Swaps in a minibinder against a Streptomycetaceae anti-sigma factor antagonist

Target, the anti-sigma factor antagonist (possibly a single domain of it): MARATVFALRGELDHHSAVQLAEAADAALAGPRLQPLLVIDCADLDFCDSTGISTLVTIHQRLSARGGVLRLAAVPGSVARVFGLTGLDQAIGVFATAQRALADTLHPPTGDIPSSAPAARERQVEGR

Starting binder, 63 residues: PPSEGRPITVEWLKRHLKQVLAAGGELEFLYILNLYSFILKLSKEEIRRVYEEVREYVKRNFQ

Predicted starting complex, target first:
């Protein structure tokens, strides 16, 4: 999938790990594509504080400004509760697995110009 | 989700805060307002207006 980047979070999403996540977002935005997809695999994520939430929203805002999409996968229940409380899951798709997050439709919501991007994709997987 | 691929806006924030406050979430309301005020870079005046608008709306419609 040439348009998708997968970034795996481990441990905590806080001040220390936020830099690595911001770098993954920068990589997703660096391509010539109009609709970059960044999938964050949260399966090994233990904790997410308010700085972590702020980082995720900031990345969402940056991707959305360029027609891109941020998705989360395998979010643990306690973290998902915070996402529901803050309303984050209304703007950022949450999927059971990274595979499902990659497989879902990338077409933007109403109001954007439909993409005619090629069907061919290259896989990108970034372990951290 | 219905807002996927769209930026979070002050209008979205007001709508979400109305739902939270109408459900009785006073502490959650303040937490969420503070969080998104930072993210959206709201001025002190904008924060005050959001706070007052949401509270007046809930008072009028859910009291």

The site spans two helical stretches of the target, S50 to S64 and V82 to A91, with strand residues V69 and R71 alongside. The binder's N-terminal loop runs past target H60, S64, R71 and A91. Its first helix presents W12 and H16 to target L85 through Q90, and its second lays Y31, I32, L35, Y36 and I39 across target S50, I53, S54, V57, L85 and T86.

Structures and binding changes alike are computed and scored, with nothing measured in the lab. Each candidate is made from, and compared with, the parent sequence, meaning the best design so far.

1. W12F+H16R is superior by the score. In the first helix, F12 gives up tryptophan's hydrogen bond to target Q90 but adds packing on A91. R16 hydrogen-bonds to the target backbone at G84 and L85, where histidine reached L85, G87 and residue Q90. Binder Q19 now bonds to Q90 instead. Arginine's long, positive side chain plausibly suits backbone carbonyls exposed at the end of a helix, though the two swaps cannot be separated. Both enter the parent sequence.

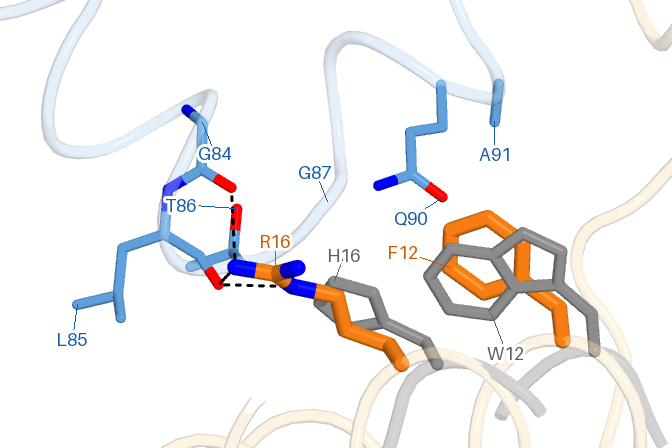
H16R and W12F beside target G84 to G87, Q90 and A91, with old side chains gray, new ones orange and target residues blue. Only one of the repeated predictions is pictured each time, with dashes for its possible hydrogen bonds; the text goes by what most predictions agree on, which may be fewer bonds.

2. P1Y+I32L+Y36H is predicted to weaken binding greatly. Y1, at the loop's tip, reaches target D89 and F95 and bonds to the V94 backbone, while L32 keeps isoleucine's contacts in the second helix. H36 still touches target T86 but lacks tyrosine's hydrogen bond to its backbone, and binder I8 and F12 lose some packing. The shorter ring at 36 may cost more than the tip gains.

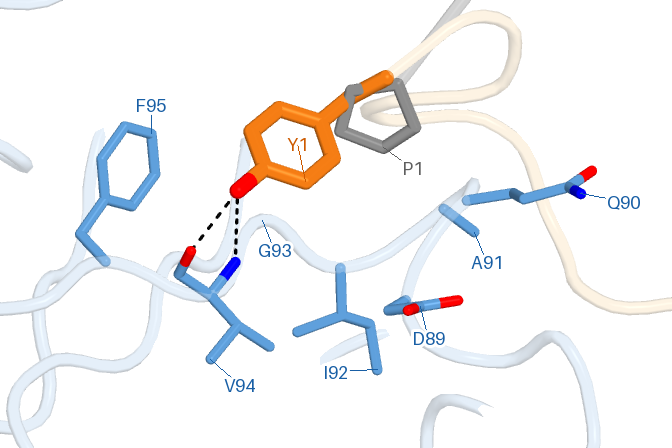
P1Y with target D89, Q90, G93, V94 and F95.

3. R16W+F38D is far inferior by the score. W16 packs more broadly, from target L85 to Q90, and bonds to the L85 and T86 backbone, but loses the bond to G84 and arginine's charge. In the second helix, F38 only grazes target S54, and D38 makes no lasting contact. A large ring seems a poor substitute for arginine, although the new negative charge could also contribute.

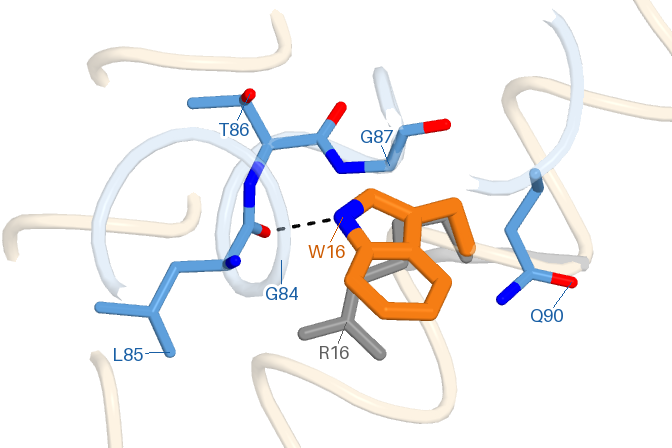
R16W against target G84 to G87 and Q90.

4. With R16Y+Y31N, the prediction is for much weaker binding. Y16 keeps the hydrogen bond to the target's G84 backbone but loses the one to L85, along with packing on T86. N31 no longer reaches target S50 or L85, which tyrosine covered from the second helix. Both swaps withdraw contact from L85, a likely source of the loss.

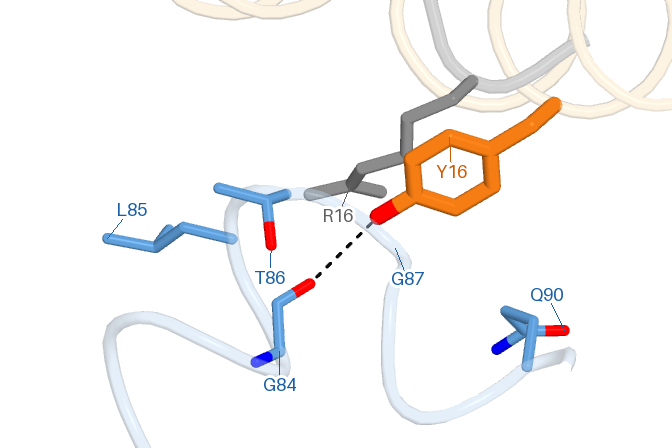
R16Y near target G84, L85, T86, G87 and Q90.

5. K18I+E28D is predicted to strengthen binding. Position 18 in the first helix stays clear of the target, and D28 in the second rests on target L85 as glutamate did. Elsewhere, binder S3 and E4 gain backbone-to-backbone hydrogen bonds with target Q90, and G5 gains one with A91, while R16 loses its bond to G84. The better-seated loop may account for the gain, but the swapped residues' own contacts do not explain it. Both swaps are carried forward.

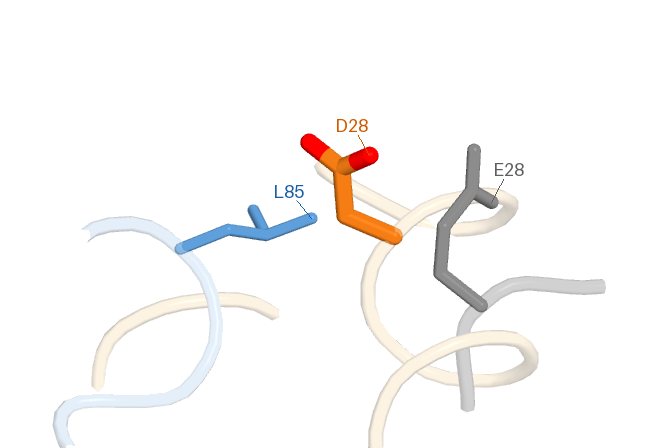
E28D next to target L85.

6. E4S+F38L leaves the score essentially level. Loop residue S4 lacks glutamate's salt bridge to target R71 and only brushes V69, and L38 gives up phenylalanine's packing on target T51 and S54. The binder shifts, forming new hydrogen bonds from S3 to target R71, R6 to A91 and R16 to G84 as others break. This suggests that the salt bridge and the ring at 38 can be compensated for. The parent sequence stays.

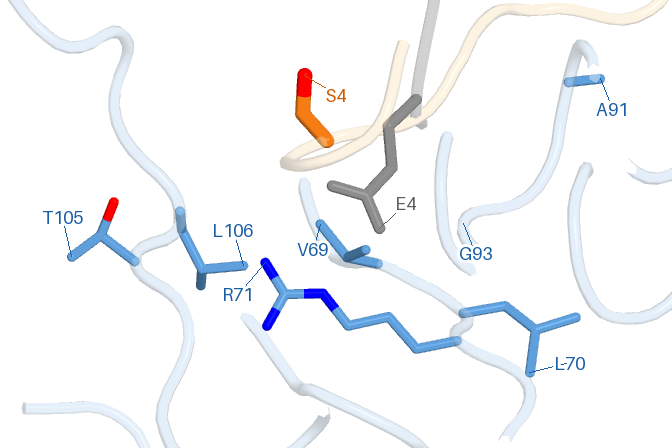
E4S with target V69, R71 and A91.

7. G5L+F12L+Y36N scores as far inferior, and the binder can no longer be placed reliably. In the parent sequence, the G5 backbone bonds to target S64 and A91, F12 lies on G87 and A91, and Y36 bonds to T86 while packing on L88. Leucine may restrict a loop shape that glycine allows, and the other swaps remove aromatic rings from both helices. Any of these could be responsible.

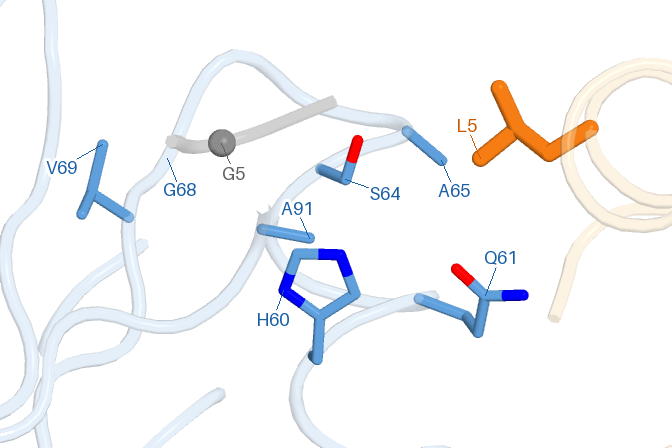
G5L laid onto the parent sequence's pose, near target H60, Q61, S64 and A91.

8. P1S+I32T+S37A comes out superior by the score. S1 trades proline's packing for a hydrogen bond to the target's Q90 backbone. The smaller T32 keeps contact with target T86 but leaves L85, while its neighbor Y31 gains packing on V82 and T86, and R16 regains its bond to G84. Position 37 in the second helix makes no lasting contact, though alanine generally favors a helix. Trimming 32 may let Y31 settle closer, but no swap is tested alone. All three join the parent sequence.

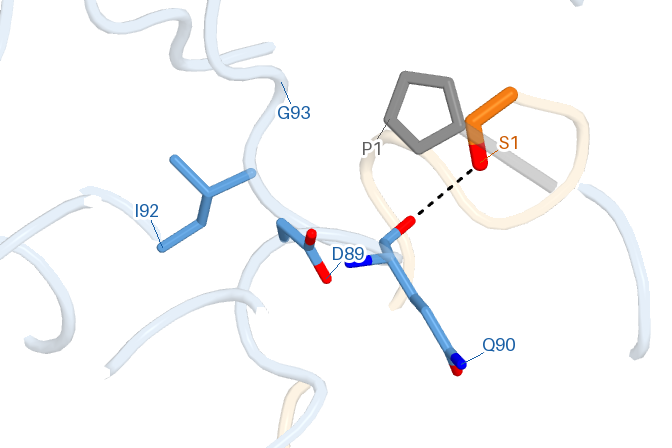
P1S beside target D89, Q90, I92 and G93.

9. For S3N+R16H+T32S, predicted binding is much weaker. Loop residue N3 only skims target Q90, on which serine packed. H16 bonds to the target backbone at L85 and T86 but misses G84. S32 exchanges packing on T86 for a bond to the L85 backbone. The result fits a preference for arginine over histidine at 16, although the lost packing may matter too.

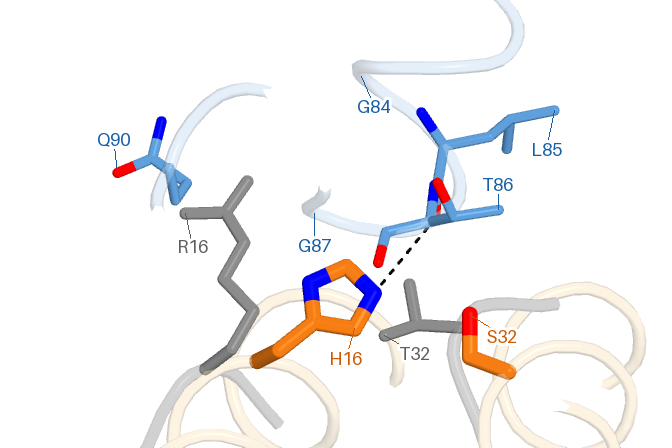
R16H and T32S around target G84 to G87 and Q90.

10. R6Y+R16L+F38M falls far below the parent sequence by the score. Y6 keeps the loop's backbone bond to target H60 and adds one to A91. Leucine's side chain cannot donate hydrogen bonds, and L16 retains only packing on target G87. M38 leaves target S50, T51 and S54, the binder shifts, and the E4 salt bridge to target R71 breaks. Since candidate 6 tolerates losing that bridge and the ring at 38, the missing bonds at 16 are a likelier cause.

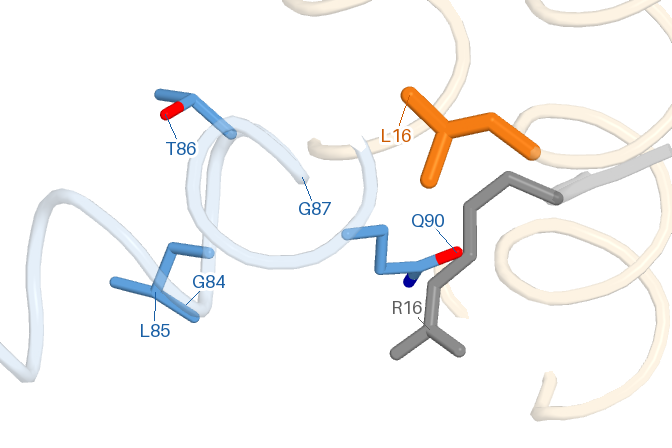
R16L facing target G84 to G87 and Q90.

11. S3D+I8F is expected to weaken binding sharply. In the parent sequence, loop residue I8 nestles among target V57, H60, L88, A91 and I92. F8 keeps most of these but loses I92 and the backbone hydrogen bond to Q61. D3 leaves target Q90, and binder S1 and E4 lose their bonds to the target. The ring may fit the hollow poorly, or a second acid beside E4 may unsettle the loop.

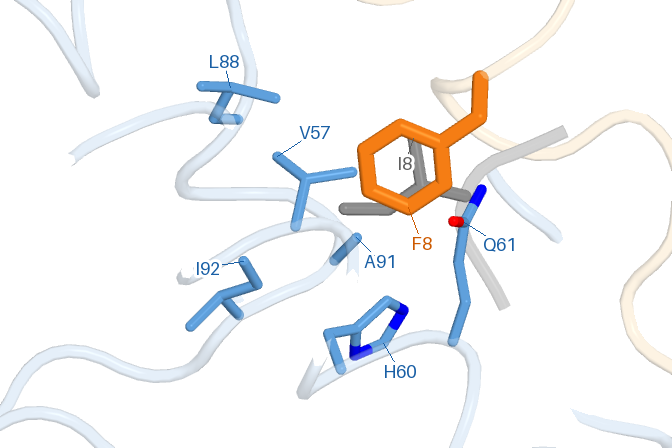
I8F among target V57, H60, Q61, L88, A91 and I92.

12. P2L+E4L+R6I, all in the loop, is inferior by a wide margin in the score. L2 finds a new contact with target Q35, and I6 keeps the backbone bond to H60 while packing on A91. L4 touches target G67 but loses the R71 salt bridge and Q90 backbone bond, and binder S1, S3 and G5 also lose contacts. Hydrophobic side chains appear to draw the loop away from its polar partners.

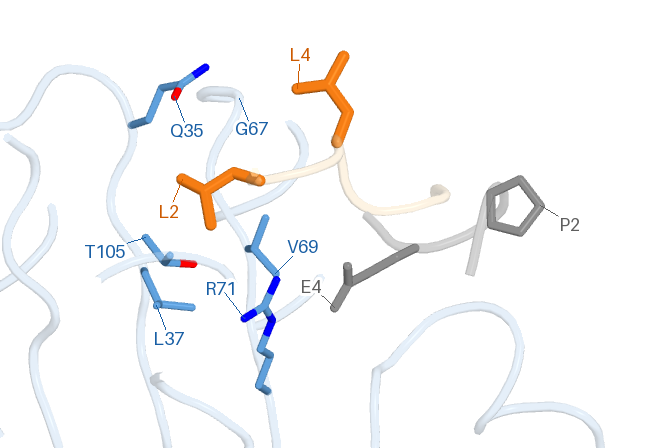
E4L and P2L near target Q35, G67, V69 and R71, with the old binder laid onto the new pose.

13. L35F+I39A, both in the second helix, is predicted to weaken binding substantially. F35 adds target I53 and L88 to leucine's contact with T86, while A39 keeps V57 but no longer reaches S54. The binder moves, and its S1, S3 and E4 lose contacts with target Q90. More bulk at one position and less at the next turn may tilt the helix, so the added packing brings no net benefit.

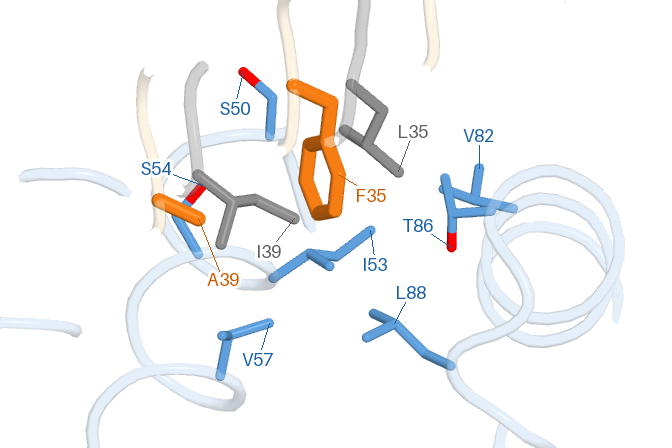
L35F and I39A against target I53, S54, V57, T86 and L88.

14. E4W+F12I+T32A is far inferior by the score, with no dependable model of the complex. Tryptophan cannot form the salt bridge from position 4 to target R71, isoleucine removes the ring resting on A91, and alanine shortens the side chain lying on T86. The loop and both helices change together, so the cause remains open.

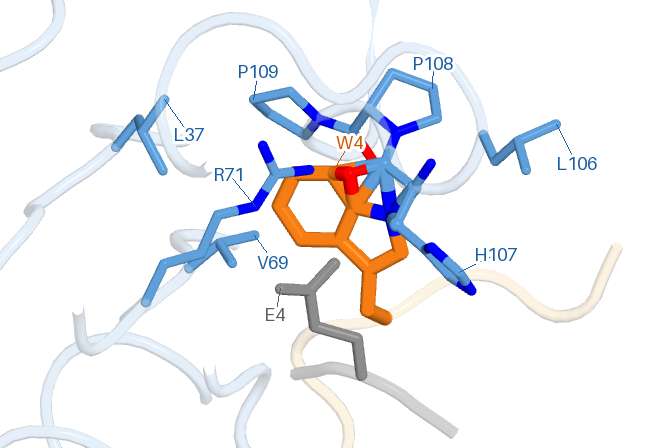
E4W near target L37, V69, R71 and L106 to P109.

15. S1N+E4L is predicted to weaken binding. Neither new residue holds a contact, so the loop loses both hydrogen bonds from these positions to target Q90, the R71 salt bridge and packing on V69. Binder Y31 also leaves target V82, though F12 gains Q90. Alongside candidates 6, 12 and 14, this suggests that position 4 accepts a small polar residue more readily than a large hydrophobic one.

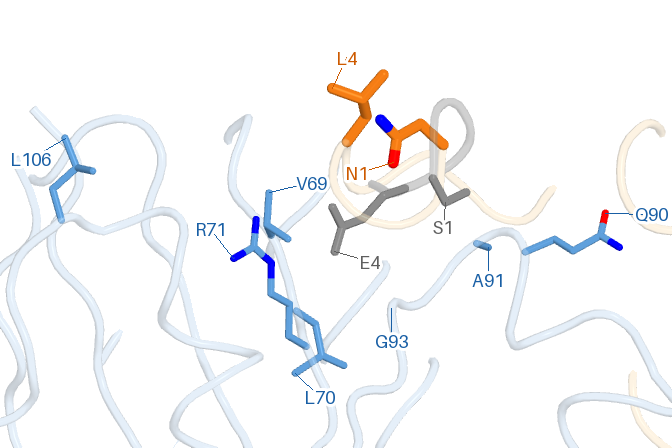
E4L and S1N with target V69, R71, Q90 and A91.

16. F12T+R16Q scores as greatly inferior, and its placement on the target is uncertain. Threonine offers much less surface than the phenylalanine on target A91. Glutamine can donate hydrogen bonds but is shorter than arginine and uncharged, so it may not engage the target backbone at G84 and L85 as well. The first helix probably loses both of its footholds.

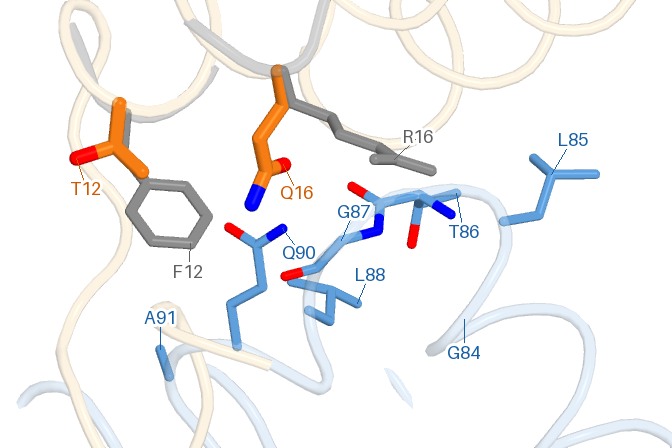
R16Q and F12T laid onto the parent sequence's pose, beside target G84 to L88, Q90 and A91.

17. With I8N+F38Y, binding is predicted to weaken severely, and no trustworthy pose emerges. Asparagine puts a polar amide where isoleucine fills the largely hydrophobic hollow at target V57, L88, A91 and I92. Tyrosine adds a hydroxyl to the ring lying on target S50, T51 and S54. Position 8 is the stronger suspect, given the tolerance at 38 in candidate 6, but neither swap is isolated.

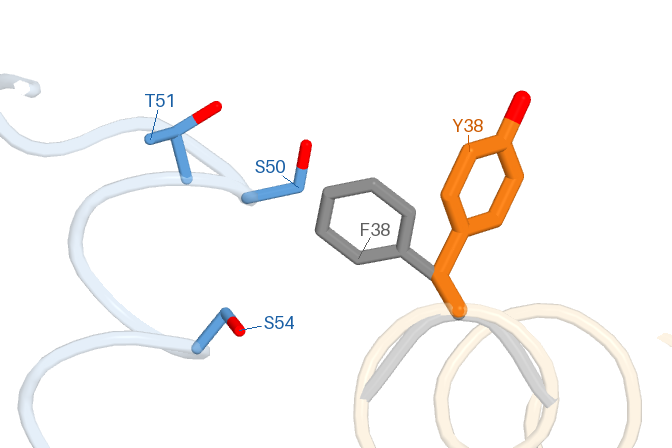
F38Y laid onto the parent sequence's pose, next to target S50, T51 and S54.

The best design overall is candidate 8, which carries P1S+W12F+H16R+K18I+E28D+I32T+S37A. It is far superior to the start by the score, and its interface is modelled with confidence.

Final binder: SPSEGRPITVEFLKRRLIQVLAAGGELDFLYTLNLYAFILKLSKEEIRRVYEEVREYVKRNFQ

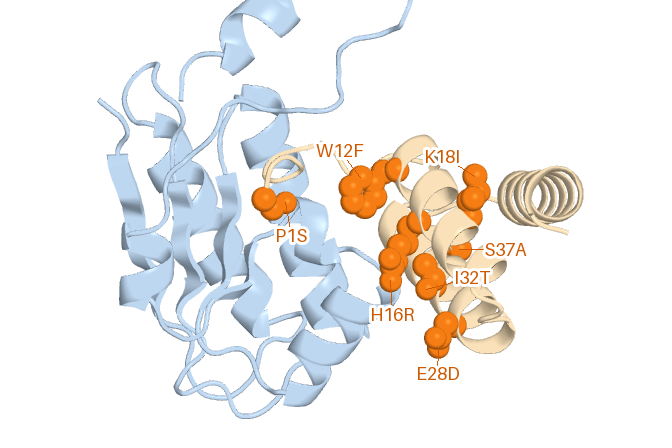
The whole final complex, with the target pale blue, the binder pale orange and side chains that differ from the start as orange spheres.

Every candidate combines swaps, so the preferences at single positions are inferences. The predictions favor arginine at binder position 16, donating hydrogen bonds to the target backbone at G84 and L85. Every candidate that replaces it with an aromatic, aliphatic or shorter polar residue scores far lower. They also favor a branched hydrophobic residue, isoleucine, at 8 for the hollow around target V57, L88 and I92, and phenylalanine at 12 over target A91.

On the binder's second helix, the favored set is Y31 across target V82, L85 and T86, a compact T32 and L35 on T86, Y36 bonding to the T86 backbone, and I39 on S54 and V57. Binder F38 adds packing but appears replaceable by leucine. Binder I18, D28 and A37 accompany gains without adding contacts of their own.

In the binder's loop, the predictions favor S1, S3, E4 and G5, small or polar residues that leave the chain free to hydrogen-bond with target S64, Q90 and A91. The salt bridge from E4 to target R71 is compatible with this but seems dispensable. They disfavor bulky hydrophobic residues in this stretch, smaller replacements for the rings at 12, 31 and 36, and extra packing that comes at the expense of the loop's hydrogen bonds.